Side-chain replacements in a minibinder against a pentapeptide repeat protein

The target was a pentapeptide repeat-containing protein from Oscillatoriales.

Target sequence: MADTTHLAILKQGVSVWNHWRKQNPEIQPDFKSADLRSAMLRLSSLKGLNLSQADLRQADLKGADLWEANLKGADLTDADLRGANLWGADLSQTQTFGANFQGTILTGACLLDWRIDSQTNFNHVLCRFIYCQANQQERFPLDPEVSFAPGDFVRWVQTI

Starting binder sequence: MSEEDYPITGKFLKEWIADLLDEEFLKKLVSIIKALRKKGKSEETINIIIMKLVKEYVEKKEQ

Predicted complex (target, then binder):
């Protein structure tokens, strides 16, 4: 259940939101199940936030900071995530049809039951490893000293 | 690696965030990207640095 006060601040604009986050570092907004369809979130500070089950269809998330954000079950259909930082994010069960992940950081993300289609764009994704289970379990590649080589993530995605 | 194989290039920046940046700042970002690559910085580090610089630039223009 999304907090309507914090959601209203977010909807005032990314610069207002980013400033508010800096002034209120101790407050942890909750955007579970938020309606963020077509939201203008370019360069937004969303690090560590709960966005589980959020409706982010057609959202502009270019360059957003989603470091370790909880996006479990979120709908990212046609979202633009180019250049976003999704390091360590929980993307399990996300719908990503038509989403653009070009140039994103996906290292350490959880991709359990990740839903993709032929229109999901992974060109130039930056990913050294992923998790196949919640809570950073089942690392792939298995060896913690081994990383995907350039292009390996895209080849791996094509097998799931 | 050719220029087209990098995740973040001048073309990438021009195509999706140029409406936030003036041409002079865009040229500076491209120069910074090239310098960071020459120093051997990872593309993940470059992404983080560049997005931080863009965010700071945009925030200053709105003050």
């Amino acid at each position: 259940m999304a907090d309507t006060t914090h959601l209203a601040i977010l909807k005032q604009g990314v610069s207002v939101w980013n400033h508010w986050r800096k002034q209120n570092p101790e407050i942890q907004p909750d955007f579970k199940s938020a309606d963020l369809r077509s939201a203008m979130l370019r360069l937004s500070s969303l690090k560590g936030l709960n966005l589980s089950q959020a409706d982010l269809r057609q959202a502009d998330l270019k360059g957003a900071d989603l470091w370790e954000a909880n996006l479990k079950g979120a709908d990212l259909t046609d979202a633009d995530l180019r250049g976003a930082n999704l390091w360590g994010a929980d993307l399990s069960q996300t719908q990503t049809f038509g989403a653009n992940f070009q140039g994103t950081i996906l290292t350490g993300a959880c991709l359990l039951d990740w839903r993709i289609d032929s229109q999901t764009n992974f060109n130039h994704v930056l990913c050294r490893f992923i998790y196949c289970q919640a809570n950073q379990q089942e690392r792939f590649p298995l060896d913690p000293e081994v990383s995907f080589a350039p292009g390996d993530f895209v080849r791996w995605v094509q097998t799931i | 690696m050719s220029e087209e194989d990098y995740p973040i290039t001048g073309k990438f920046l021009k195509e999706w965030i140029a409406d936030l940046l003036d041409e002079e700042f865009l040229k500076k970002l491209v120069s910074i990207i090239k310098a960071l690559r020459k120093k051997g910085k990872s593309e993940e580090t470059i992404n983080i640095i560049i997005m931080k610089l863009v965010k700071e630039y945009v925030e200053k223009k709105e003050q």

All structures and changes in binding described here were predicted by computation, and none was measured.

1. Replacing Glu43 with Phe, in binder helix 3, put the design behind the starting sequence in the prediction. The ring lay against target Leu126, as the glutamate had, and found no new partner. Elsewhere, binder Phe12 left target Arg82, and binder Asn47 lost its hydrogen bond to the backbone of target Gly83, suggesting that the added bulk disturbed the fit.

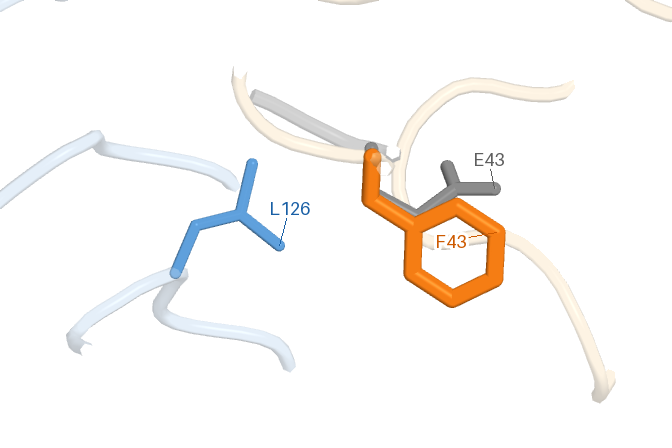
Glu43 to Phe, with the old side chain in gray, the new one in orange and target Leu126 in blue. Here and below, any dashes link polar atoms that lie close in one sampled model; only those that persist from model to model count as bonds in the text.

2. Lys55 to Arg, in helix 3, came out about level with the parent sequence and was not kept. Lysine had touched target Asn18 and hydrogen-bonded to target Ser45. Arginine instead rested on target Leu43 and Asp65 and bonded to the backbone of target Gly63. One long, positively charged side chain could apparently stand in for another, even with different partners.

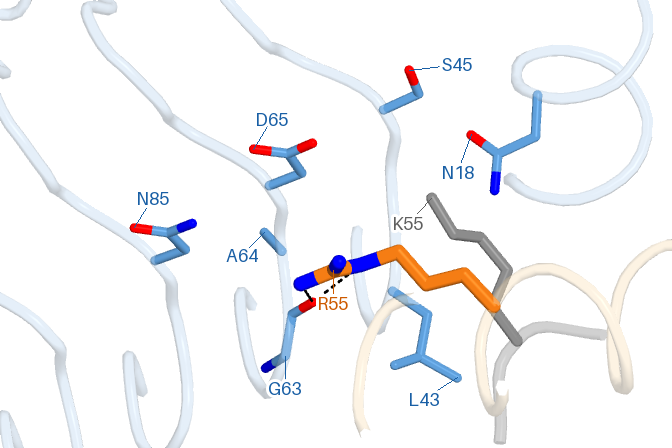
Lys55 to Arg, with target residues including Asn18, Leu43, Ser45, Gly63 and Asp65.

3. Pro7 to Trp, in the N-terminal loop, together with Lys55 to Asn, fell behind in the prediction. Proline had sat against target His124 and Leu126, whereas tryptophan made no lasting contact. The short asparagine lost target Asn18 and Ser45 and only grazed target Leu43. Both sites gave up contacts, so the setback could not be assigned to either.

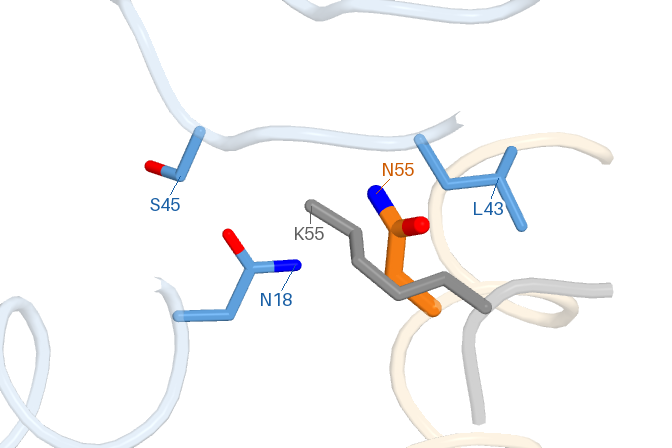
Lys55 to Asn, with target Asn18, Leu43 and Ser45.

4. Leu20 to Asp, in the loop after helix 1, left predicted binding essentially unchanged. Leucine had leaned on target Arg42, and aspartate formed a salt bridge with it. However, binder Asp19 lost its own bridge to that arginine, so the replacement may simply have moved a charge pair from one neighbor to the next.

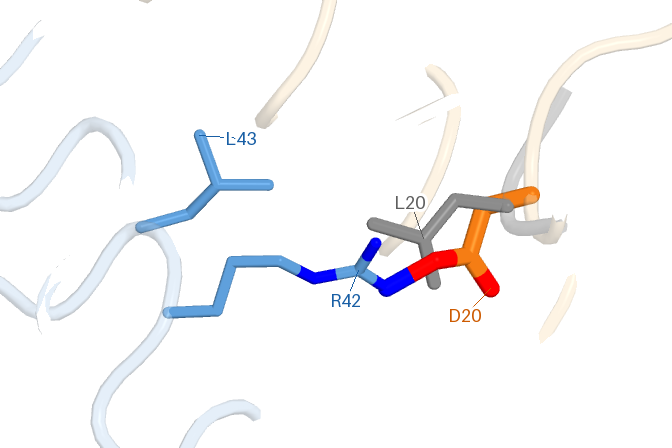
Leu20 to Asp, with target Arg42 and Leu43.

5. With Glu44 to Tyr, in helix 3, the design came out far behind. Glutamate had lain against target Ile105, Leu126 and Arg128, making a hydrogen bond to target Thr107 and a salt bridge to the arginine. The variant could not be placed reliably on the target. A large, neutral ring would forfeit the charge pair and might crowd the site, though this remained an inference.

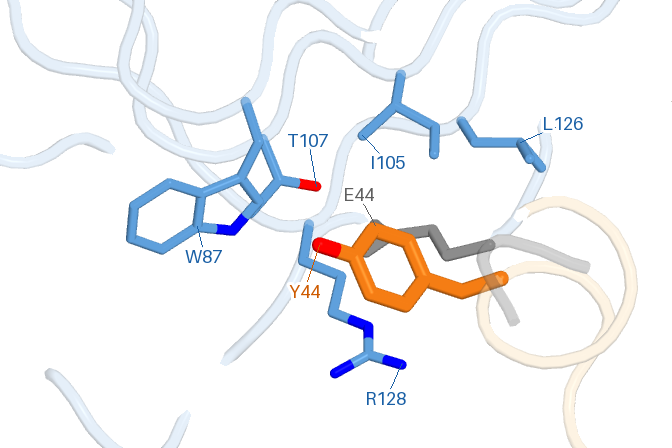
Glu44 to Tyr, with target Trp87, Ile105, Thr107, Leu126 and Arg128.

6. Phe12 to Tyr, in helix 1, combined with Lys55 to Val, finished far behind in the prediction. Phenylalanine had contacted target Arg82 and Gln102, and lysine had bonded to target Ser45. Tyrosine adds a hydroxyl that needs room and a polar partner, while valine lacks lysine's reach and charge. No dependable complex emerged to show which change mattered.

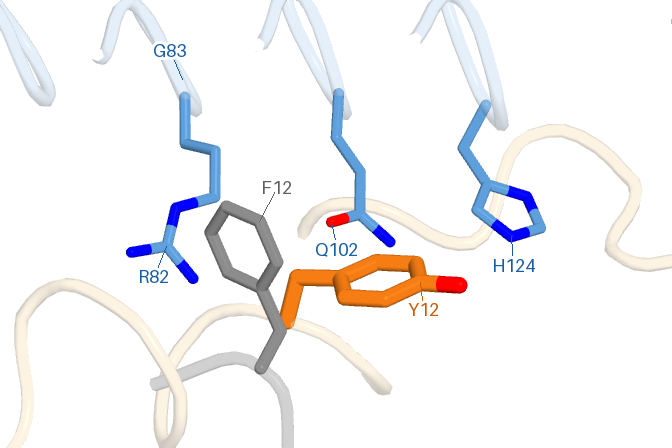
Phe12 to Tyr, with target Arg82, Gly83, Gln102 and His124.

7. Lys55 to Met came out behind the parent sequence. Methionine reached target Leu43, Ser45 and Asp65 but made no hydrogen bond, and binder Glu4 lost its backbone bond to target His124. Since arginine had been tolerated, length alone seemed insufficient here, and a positive charge or hydrogen-bond donor probably suited this partly polar patch better.

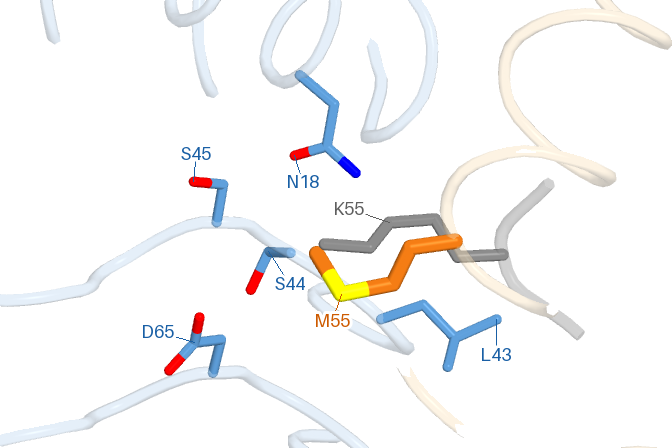
Lys55 to Met, with target Asn18, Leu43, Ser44, Ser45 and Asp65.

8. Pairing Leu20 to Asp with Val58 to Tyr, in helix 3, made no clear difference to the prediction. Tyrosine settled against target Leu43, which valine had only brushed, while aspartate this time hardly reached target Arg42. The gain and loss may have offset each other, or both may have been unimportant. Neither replacement was retained.

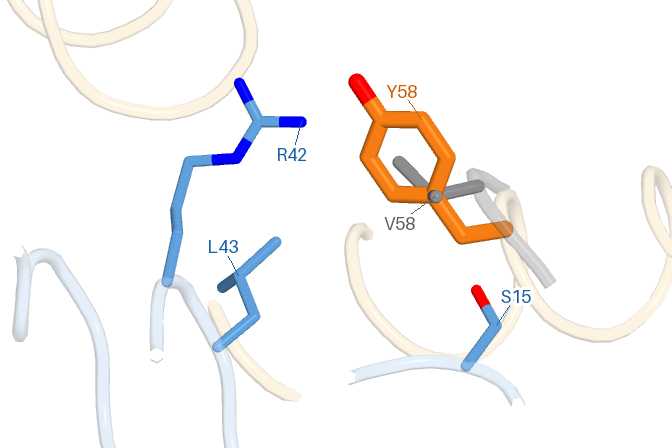
Val58 to Tyr, with target Ser15, Arg42 and Leu43.

9. The design carrying Trp16 to Glu, in helix 1, and Asp19 to Tyr, in the following loop, dropped far behind. Tryptophan had covered target Lys62, Gly63 and Arg82, and aspartate had formed a salt bridge with target Arg42. The new contacts were uncertain. Losing the broad aromatic surface, the charge pair or both could have been responsible.

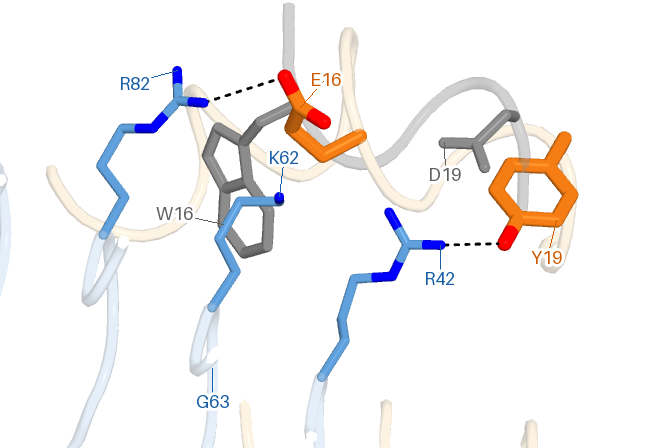
Trp16 to Glu and Asp19 to Tyr, with target Arg42, Lys62, Gly63 and Arg82.

10. Leu20 to Gln with Met51 to Arg, in helix 3, came out far behind in the prediction, with no trustworthy binding arrangement. Leucine had touched target Arg42, and methionine had lain over target Gly63 and Gly83. Glycines allow close approach to the backbone, which may leave little room for a charged arginine, but the two replacements were not tested separately.

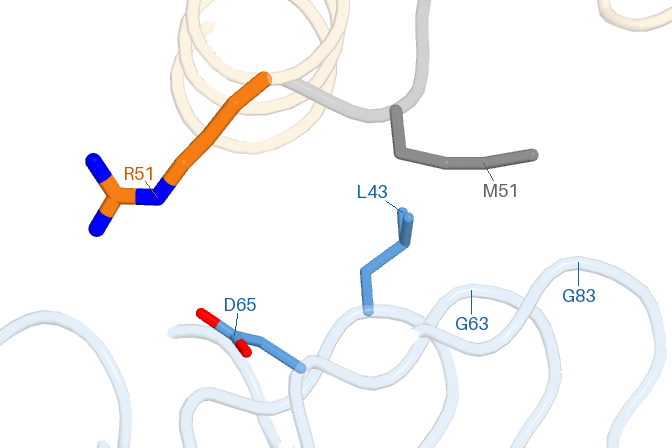
Met51 to Arg, overlaid on the parent's pose, with target Leu43, Gly63, Asp65 and Gly83.

11. Trp16 to Gln alone left the design behind the parent sequence. Glutamine still touched target Lys62 and Arg82, and it added a hydrogen bond to that arginine and a backbone bond to target Arg42. Contact with target Gly63 disappeared, as did that between binder Phe12 and target Gln102. The new polar bonds apparently did not make up for the flat indole ring.

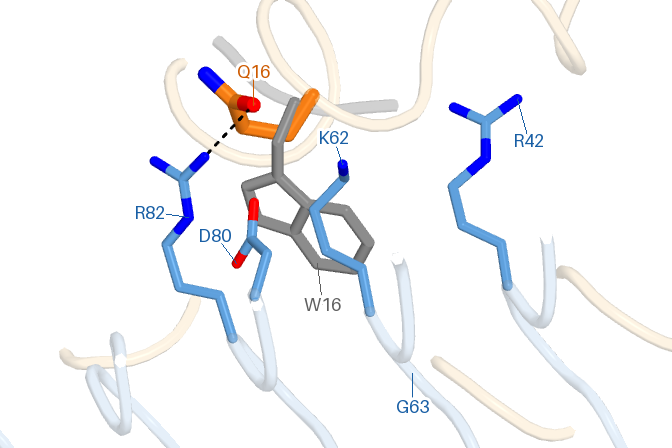
Trp16 to Gln, with target Arg42, Lys62, Gly63, Asp80 and Arg82.

12. Glu44 to Leu ended far behind in the prediction. Leucine might have suited the hydrophobic target residues Ile105 and Leu126, but it could not reproduce glutamate's bonds to target Thr107 and Arg128, and no reliable complex was obtained. Together with the tyrosine result, this suggested that the carboxylate mattered, at least in this parent sequence.

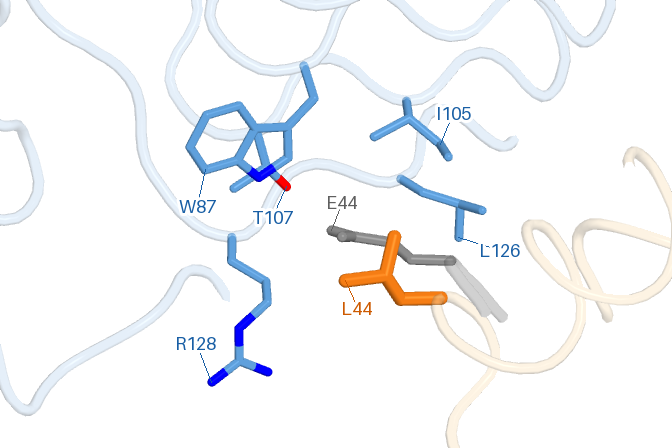
Glu44 to Leu, with target Trp87, Ile105, Thr107, Leu126 and Arg128.

13. Ile8 to Thr, in the N-terminal loop, plus Phe12 to Val came out behind. Threonine met target His124 and Leu126, where isoleucine had made no stable contact, and valine touched target Gly103 in place of Arg82 and Gln102. Binder Asn47 lost its hydrogen bonds to the target backbone at Gly83 and Gly103. These losses may have outweighed the new loop contacts.

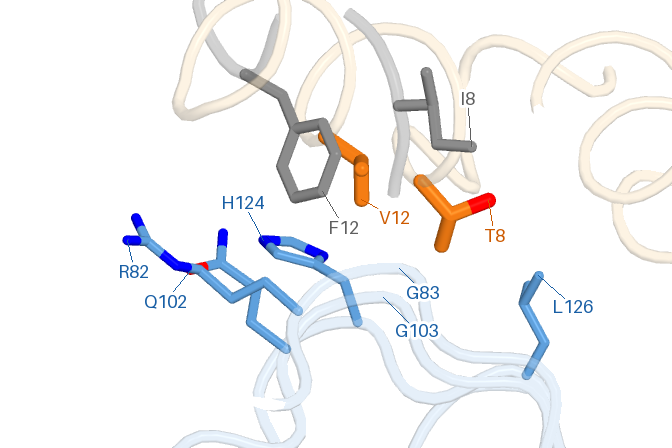
Phe12 to Val and Ile8 to Thr, with target Arg82, Gly83, Gln102, Gly103, His124 and Leu126.

14. Ala18 to Gly and Leu20 to Glu, both in the loop after helix 1, came out far ahead in the prediction, and this design became the parent sequence. Glutamate formed a salt bridge with target Arg42, on which leucine had merely rested, while position 18 had no persistent target contact before or after. In helix 1, Phe12 moved from target Arg82 and Gln102 to His124, and binder Trp16 exchanged target Lys62 for Gly83 and Gln102. Glutamate may have reached the arginine more comfortably than aspartate had, and glycine may have let the loop adjust, but neither contribution was isolated.

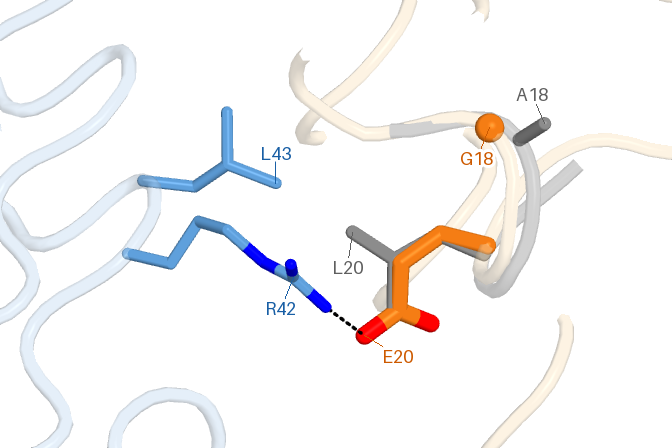
Leu20 to Glu and Ala18 to Gly, with target Arg42 and Leu43.

15. Ile17 to Phe, in helix 1, moved ahead of the new parent sequence in the prediction and was carried forward. Phenylalanine kept isoleucine's contacts with target Arg42 and Lys62 and extended to target Leu43. The larger ring probably covered more of the nonpolar surface offered by that leucine and the stems of the basic side chains.

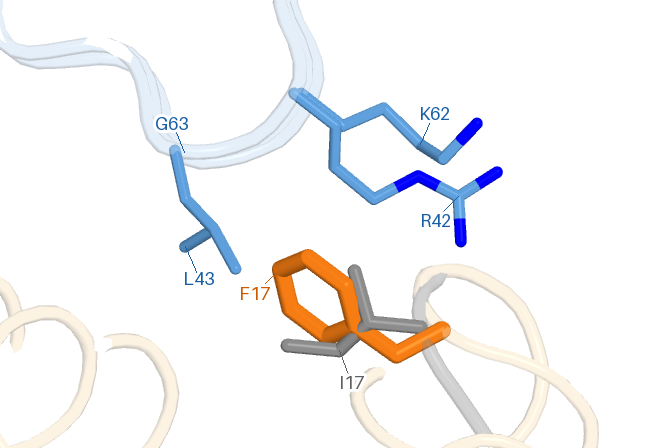
Ile17 to Phe, with target Arg42, Leu43, Lys62 and Gly63.

16. Glu4 to Asp, in the N-terminal loop, with Glu15 to Thr, in helix 1, was roughly even with the parent sequence and was set aside. Position 4 kept its backbone hydrogen bond to target His124, and position 15 still only skimmed target Arg82. Neither side chain appeared to contribute much to the interface.

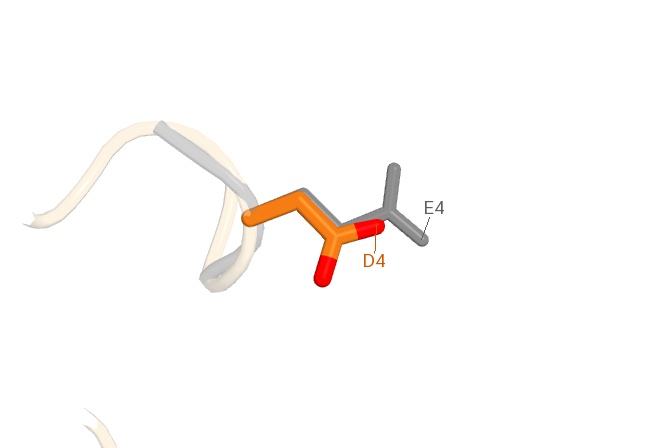
Glu4 to Asp, with no target residue near enough to be drawn.

17. Asp5 to Thr, in the N-terminal loop, and Glu44 to Val came out about level in the prediction and were not adopted. Threonine met target Pro150, whereas aspartate had grazed target His124. Valine lost the bonds to target Thr107 and Arg128 and made only glancing contacts, including target Trp87, Ile105 and Leu126. Binder Tyr6 gained a backbone bond to target His124, while binder Ile48 left target Ile105. The contacts did not clearly explain why losing Glu44 was tolerated here. Valine's small size, Thr5 or the replacements already retained could each have played a part.

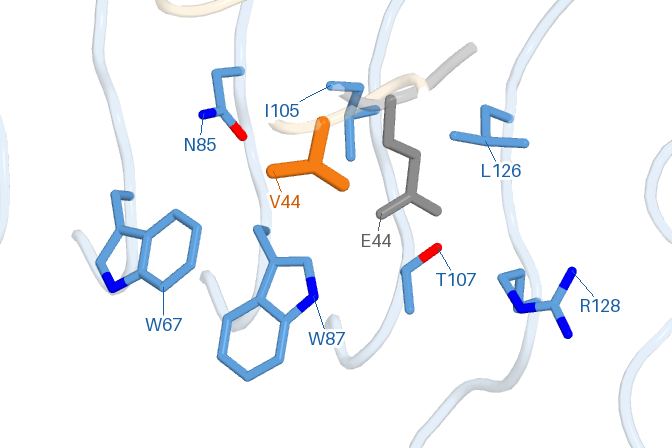
Glu44 to Val, with target Trp67, Asn85, Trp87, Ile105, Thr107, Leu126 and Arg128.

The best sequence was design 15, which carried Ile17 to Phe, Ala18 to Gly and Leu20 to Glu. It came out far ahead of the starting binder in the prediction, with a confidently modelled interface.

Final binder sequence: MSEEDYPITGKFLKEWFGDELDEEFLKKLVSIIKALRKKGKSEETINIIIMKLVKEYVEKKEQ

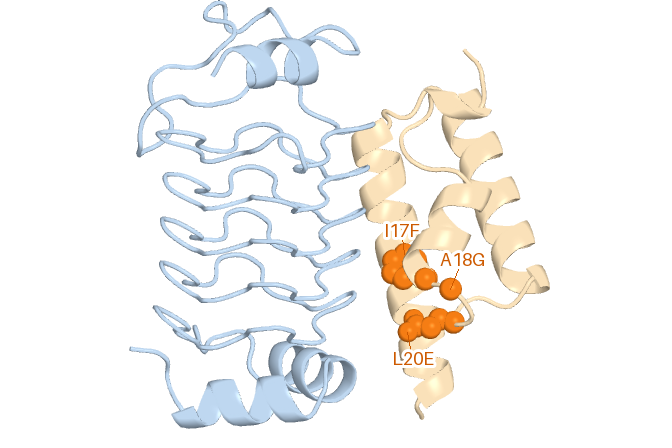
The final complex, with the target in pale blue, the binder in pale orange and the side chains changed from the start as orange spheres.

Around binder helix 1, the predictions favored aromatic side chains: Phe17 against target Arg42, Leu43 and Lys62, and Trp16 over target Arg82, Gly83, Gln102 and Gly103. They also favored Gly18 together with an acidic Glu20 facing target Arg42. In helix 3, they favored a long, positively charged residue at position 55, and Glu44 beside target Thr107 and Arg128, although valine was tolerated there in one later combination. Binder Pro7, Phe12 and Met51 supplied nonpolar contacts and appeared worth keeping, but were changed only in paired replacements. Binder Asn47, which bonded to the target backbone, was never varied.

The predictions went against shrinking Trp16 to a polar residue, neutralizing Lys55, and placing phenylalanine at binder position 43 or tyrosine or leucine at 44. They gave little reward for new contacts that came at the cost of existing ones, unless the wider fit appeared to improve as well.